A phenylalanine on a strand beside a helix marks this site on a thioesterase domain-containing protein from Novosphingobium. The binder, a nanobody, pairs its backbone with that residue and packs against it.

Target: MDGVEVGLQAEEHLANDNLGIVHGGAMMTFADMALGCGVGHALRKGEPLGDPAHSRFVTAQLQVHFVSAAQVGEFILCRPEVVRATSSMVFMRGLIEAAGRTVASVDGIFKLLGTSKARA

Starting nanobody: QVQLAESGGGLVQAGGSLRLSCAASGRTFSIFEMGWFRQAPGKERDFVAGIRWGSGSTYYADSVKGRFTITRDNYKNTLYLQMDSLKPEDTAVYYCKGLIADLDTSVYEFVWGQGTLVTVSS

Predicted structure:
């Protein structure tokens, strides 16, 4: 069971006007979702058949350092990593890459919420 | 609250085909990883098929490889399961499961659908 990869195809609606550069807000949204997917994967312990102990979580903190631009037409990739998981929080980090370049470094803190009661 | 809803189940003769759909409801959501599971009477819920995060590549339980095809319509946020060459052993309640993000609330939640019954008669 390898780590998780999260990708985004950089389409024109993600860019500022005709500059061909993906908007920073879109990159922040992607960062949040990429790290959130990593949390989800960790909570399932890599088992697609299992129910996780925590079925809900929220972003408590997100930090994005933009290093370079991502261009329309590029595939943007993040491999989220767990830094530490506690009983109530998951600390995440990752690099956002495009065409082998680092576009951003990201960190996030996610707060675990109670278990969903959808087992009826 | 964001919900998943399956449809397309029913009665079909062995060798036949069905297509299941799973649609998400609720405002401003994203679905990251989705898959299909099934539960036959008296048995545990088993994995059937999934779509991996990021790459969009698909993977299947051995018992359905070559007969079932999972696809996703990104515009409709709808997951499909095409089931061909159905056997009586495929009789089960089929569930979809996903990790859902509500962009309005920033809540991430694992959600199961309510299920759709597939009955394959001999």
């Amino acid at each position: 069971m390898d780590g998780v990869e999260v990708g985004l195809q950089a389409e024109e609606h993600l860019a500022n006007d005709n500059l061909g550069i993906v908007h920073g807000g879109a990159m922040m949204t992607f960062a949040d979702m990429a790290l959130g997917c990593g949390v989800g994967h960790a909570l399932r312990k890599g088992e697609p058949l299992g129910d996780p102990a925590h079925s809900r979580f929220v972003t408590a903190q997100l930090q994005v350092h933009f290093v370079s631009a991502a261009q329309v037409g590029e595939f943007i990739l993040c491999r989220p990593e767990v830094v530490r998981a506690t009983s109530s929080m998951v600390f995440m980090r990752g690099l956002i890459e495009a065409a082998g370049r680092t576009v951003a470094s990201v960190d996030g803190i996610f707060k675990l919420l109670g278990t969903s009661k959808a087992r009826a | 609250q964001v919900q998943l809803a399956e449809s397309g189940g029913g009665l079909v003769q062995a060798g036949g085909s069905l297509r299941l759909s799973c649609a998400a409801s609720g405002r401003t959501f994203s679905i990251f990883e989705m898959g299909w599971f099934r539960q036959a009477p008296g048995k545990e819920r088993d994995f059937v098929a999934g779509i991996r995060w990021g790459s969009g590549s698909t993977y299947y339980a051995d018992s359905v490889k070559g007969r079932f095809t999972i696809t996703r319509d990104n515009y409709k946020n709808t997951l499909y399961l095409q089931m061909d060459s159905l056997k009586p052993e495929d009789t089960a309640v089929y569930y979809c499961k996903g990790l859902i993000a509500d962009l309005d609330t920033s809540v991430y939640e694992f959600v199961w659908g309510q299920g759709t019954l597939v009955t394959v008669s001999s």

Residues are numbered sequentially along each chain, not by an antibody scheme. All structures and outcomes here are computed, and none comes from an experiment.

Initially, the binder's CDR3 lies against the target's Ser55 to Val58, including that phenylalanine, Phe57. CDR1 meets the target's helical Met33, Cys37 and Arg44, while framework residues cover its Pro48 to Asp51 loop. Each variant is compared with the baseline, the best design so far.

## Positions 54 and 107

With glutamine in place of the binder's Gly54 and isoleucine in place of Val107, predicted affinity is lower. Gly54 in CDR2 only grazes the target, while Val107 in CDR3 packs against the target's Arg56 and Val58. The variant has no reliable pose, and the two effects cannot be separated.

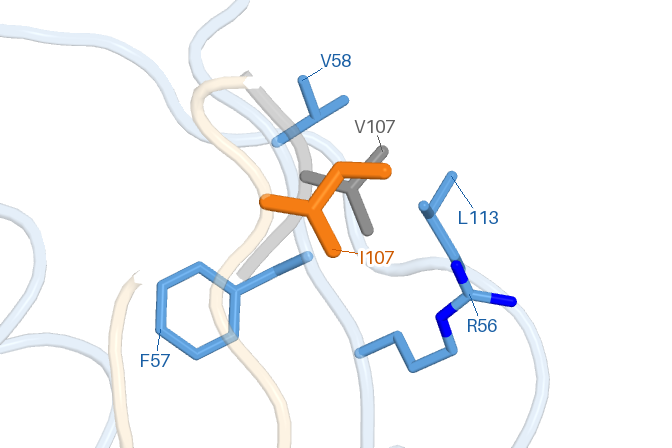
Isoleucine in place of Val107 near target Arg56 and Val58, with the old side chain gray, the new one orange and the target blue. These views use one predicted model apiece and draw its polar contacts as dashes; a bond that most other predictions lack is treated as absent in the text.

## Position 54

Glutamine in place of Gly54, on its own, also lowers predicted affinity. The glycine lies lightly against target Glu5 to Gly7 and Phe75, and with glutamine the docking is uncertain. A longer side chain may fit poorly in this baseline.

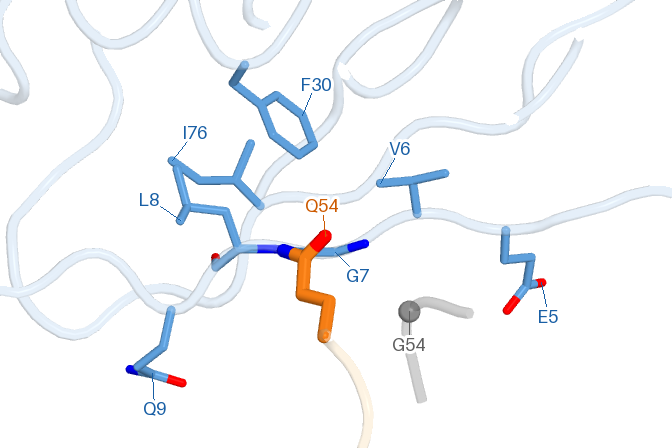
Glutamine in place of Gly54, laid onto the earlier pose near target Glu5 to Gln9.

## Position 101

Leucine in place of Ala101 in CDR3 makes predicted affinity much higher. Alanine has no consistent contact, whereas leucine reaches the target's Met33, probably burying more of that flexible, nonpolar side chain. This variant becomes the baseline.

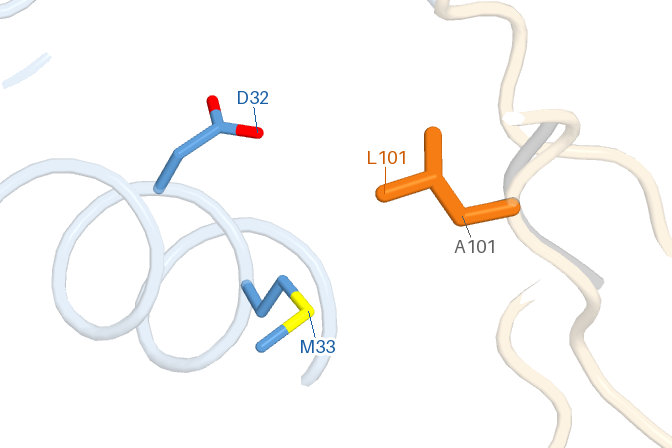
Leucine in place of Ala101, beside target Asp32 and Met33.

## Position 30

Phenylalanine in place of Ser30 in CDR1 gives lower predicted affinity. Serine makes no lasting contact in this baseline, and the ring packs on target Met33. That added contact does not explain the decline, and serine stays.

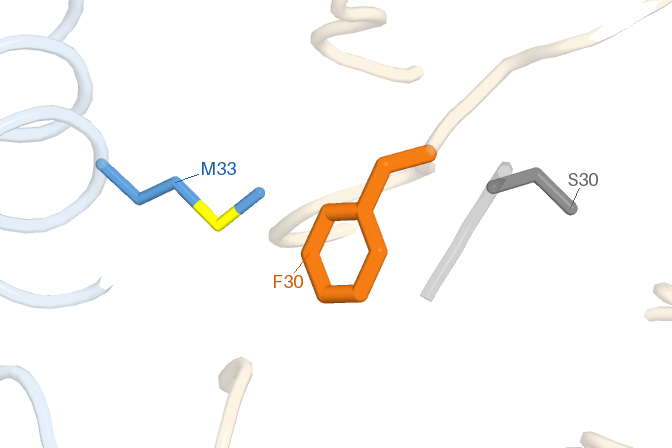
Phenylalanine in place of Ser30 near target Met33, with the old binder laid onto the new pose.

## Positions 59 and 108

With leucine in place of both Tyr59 and Tyr108, predicted affinity is far lower, and no dependable pose emerges. The binder's Tyr59 rests on target Pro48. Tyr108 packs against target Gly36 and Phe57, pairs backbones with Phe57, and hydrogen-bonds to Asp32. Leucine has neither ring nor hydroxyl, a plausible cost, though neither change is tested alone.

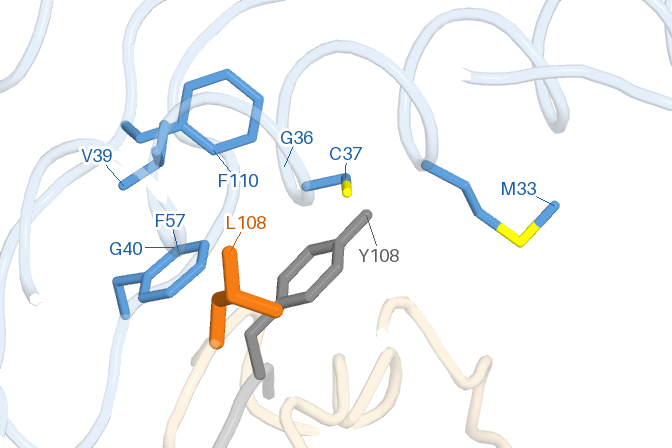
Leucine in place of Tyr108, laid onto the earlier pose near target Gly36 and Phe57.

## Position 54 with Leu101 present

Glutamine in place of Gly54 leaves predicted affinity lower on this baseline too. Its faint contacts shift from target Gly7 and Phe75 to Gly7 and Leu8, and the binder's Trp53 loses its packing on target Cys37. CDR2 may be displaced.

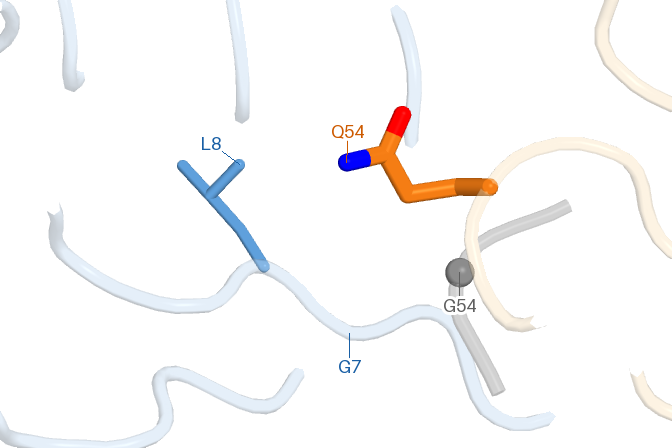
Glutamine in place of Gly54 near target Gly7 and Leu8, with the old binder laid onto the new pose.

## Positions 54 and 55

Tyrosine in place of Gly54, with glycine in place of the binder's Ser55, yields much lower predicted affinity. The original pair only brushes target Glu5, Gly7 and Phe75, and the variant cannot be placed with confidence. Moving the glycine could alter the loop's shape, but the contacts offer little explanation.

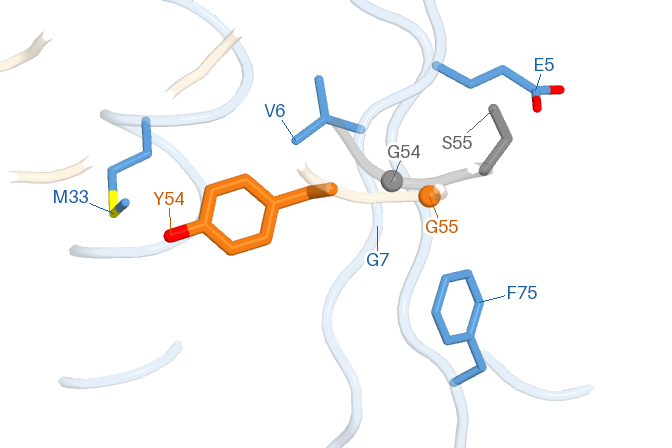
Tyrosine in place of Gly54 and glycine in place of Ser55, near target Glu5, Gly7 and Phe75.

## Positions 99 and 106

Predicted affinity is higher with phenylalanine in place of Leu99 and glycine in place of Ser106, both in CDR3. Leucine packs on target Phe57 alone, while the ring also covers Cys37 and Gly40. A helical glycine leaves room that a flat ring could fill. Position 106 stays in slight contact with the strand. Elsewhere, binder Phe47 gains packing on target Pro48, and binder Trp53 leaves Cys37. Both changes enter the baseline and share the credit.

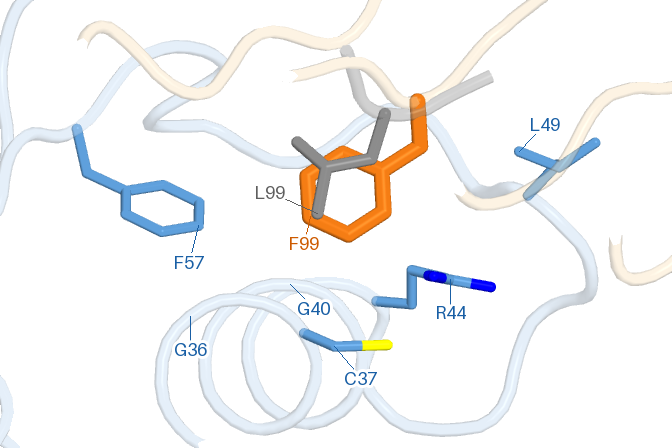
Phenylalanine in place of Leu99, among target Cys37, Gly40 and Phe57.

## Position 99

Aspartate in place of Phe99 sends predicted affinity far lower. The ring's contacts with target Cys37, Gly40 and Phe57 give way to an uncertain pose. A short, charged side chain probably loses the packing and is costly to bury on this nonpolar patch.

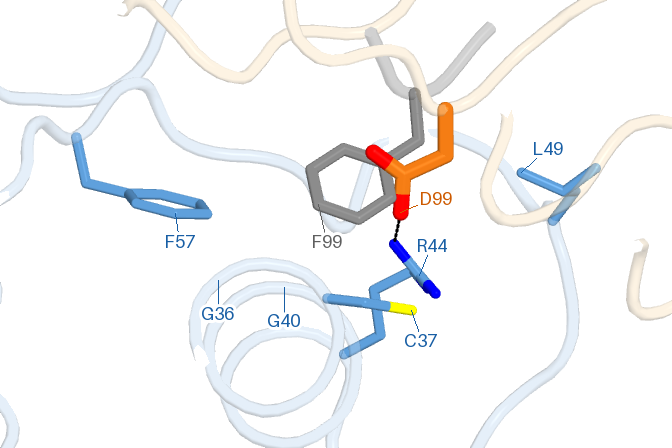
Aspartate in place of Phe99, near target Cys37, Gly40 and Phe57.

## Positions 33 and 35

Alanine in place of Glu33 and leucine in place of Gly35, both in CDR1, give much lower predicted affinity. Glutamate forms a salt bridge with target Arg44 and packs on Leu49, and alanine does neither. Position 35 trades a glancing contact with Leu49 for one with Arg44, while binder Val107 gains packing on target Leu113. The lost charge pair is a likely cause, though the leucine may contribute.

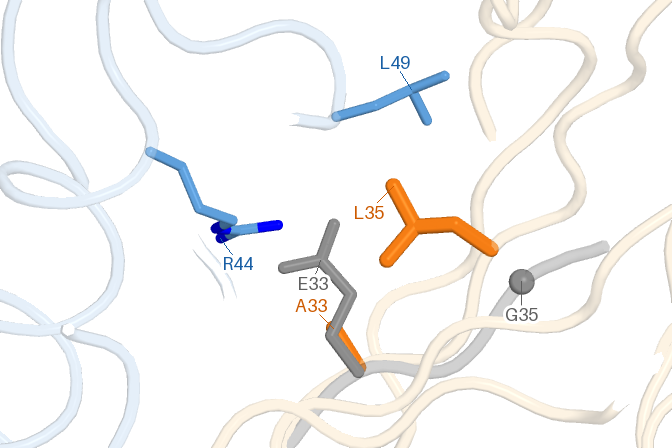
Alanine in place of Glu33 and leucine in place of Gly35, near target Arg44 and Leu49.

## Position 32

Tyrosine in place of the binder's Phe32 lowers predicted affinity. Both rings pack on target Met33, so the contacts leave the difference unexplained. The hydroxyl may lose water without finding a partner.

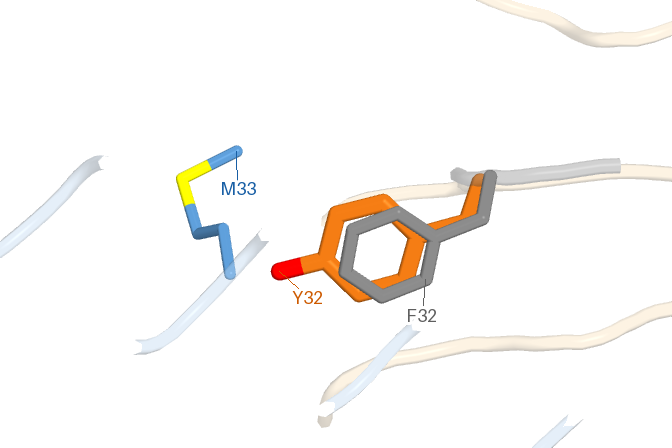
Tyrosine in place of Phe32, beside target Met33.

## Positions 30 and 52

Phenylalanine in place of Ser30, now with lysine in place of Arg52, brings higher predicted affinity. The ring packs on target Met33, which serine only skims. Neither residue at position 52, in CDR2, holds a target contact. Since Phe30 alone fared worse earlier, its value may depend on Lys52 or on the intervening CDR3 changes, or lysine may supply the gain. Both are carried forward.

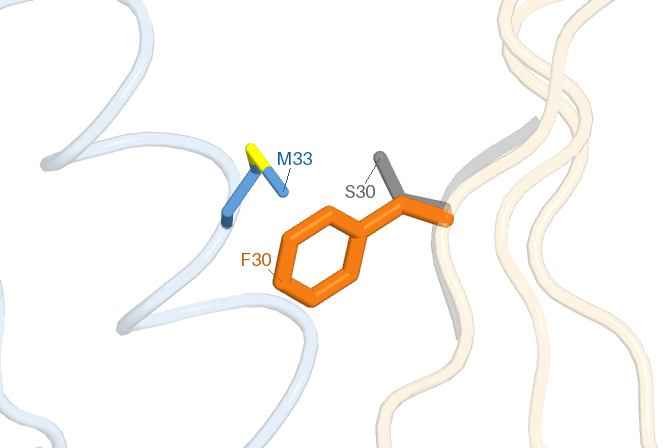
Phenylalanine in place of Ser30, next to target Met33.

## Positions 99 and 110

With alanine in place of Phe99 and valine in place of the binder's Phe110, predicted affinity is far lower. Phe99 covers target Cys37, Gly40 and Phe57. Phe110 packs against target Gly40, Arg44, Pro52 and Ser55, and pairs backbones with Ser55. No trustworthy pose remains, perhaps because the smaller side chains leave this shared surface unfilled.

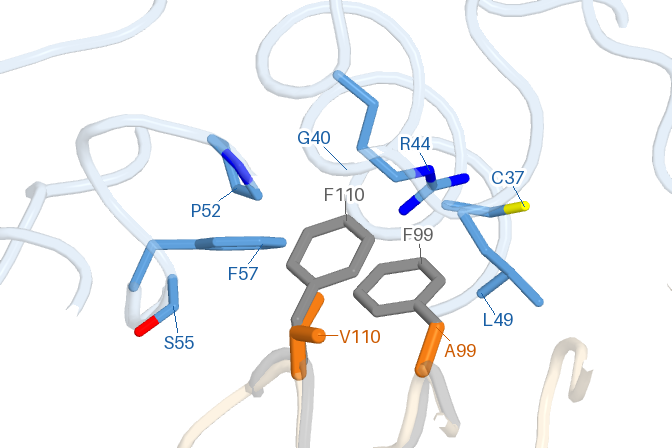
Alanine in place of Phe99 and valine in place of Phe110, near target Gly40, Arg44 and Phe57.

## Positions 28 and 54

Serine in place of Thr28 and glutamine in place of Gly54 leave predicted affinity essentially unchanged. Neither position keeps a target contact before or after. Glutamine may be tolerated now because position 54 no longer grazes the target, although serine could mask a cost. The baseline stands.

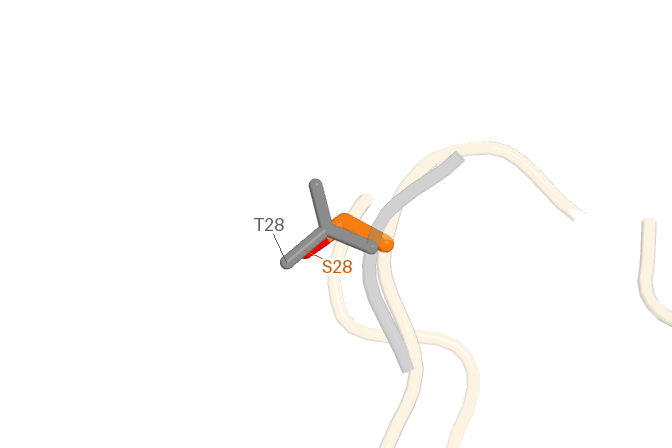
Serine in place of Thr28, with no target residue close enough to show.

## Positions 35 and 59

Tyrosine in place of Gly35 and arginine in place of Tyr59 result in lower predicted affinity. The binder's Tyr35 hydrogen-bonds to target Arg44, and its Phe47 and Val107 gain packing on target Leu49 and Leu113, respectively. However, Arg59 gives up the tyrosine's contact with target Pro48, and binder Glu33 loses Leu49. These losses may outweigh the gains.

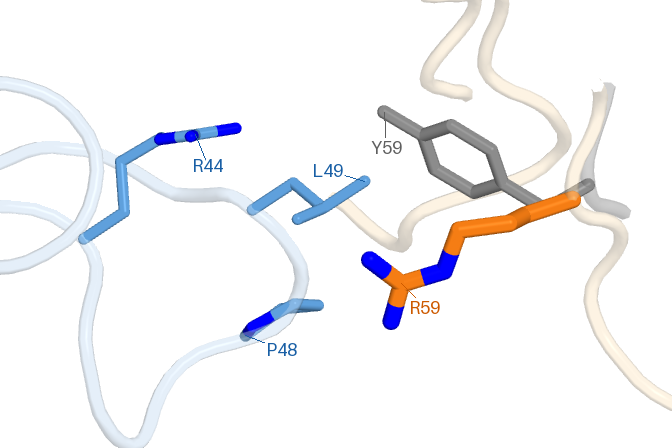
Arginine in place of Tyr59, near target Arg44, Pro48 and Leu49.

## What the target wants

The best design carries Phe30, Lys52, Phe99, Leu101 and Gly106. Its modelled interface is confident, and its predicted affinity is much higher than at the start.

Final nanobody: QVQLAESGGGLVQAGGSLRLSCAASGRTFFIFEMGWFRQAPGKERDFVAGIKWGSGSTYYADSVKGRFTITRDNYKNTLYLQMDSLKPEDTAVYYCKGFILDLDTGVYEFVWGQGTLVTVSS

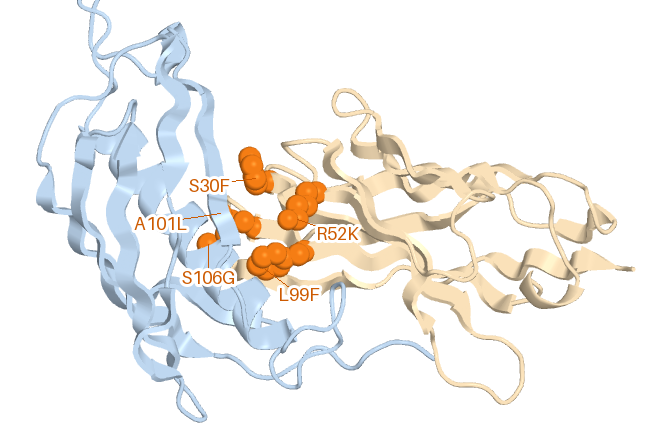
The final complex, with the target pale blue, the binder pale orange and the changed side chains as orange spheres.

The predictions favor nonpolar cover for target Met33, most clearly from binder Leu101, with phenylalanine preferred over tyrosine at position 32. Phe30 appears in a gain only alongside other changes. They also favor binder rings at 99 and 110 around target Gly40, and Tyr108 bonding to target Asp32, with CDR3 paired to the backbones of Ser55 and Phe57.

The favored design keeps binder Glu33 opposite target Arg44, and Lys97 opposite Asp51. Its aromatic residues at 37, 47 and 59 cover target Pro48 and Leu49. Much of this support comes from paired changes or retained contacts, so individual contributions remain uncertain.

The predictions argue against a negative charge at binder position 99, shrinking the CDR3 rings, and adding bulk at 35, or at 54 while it lies against the target.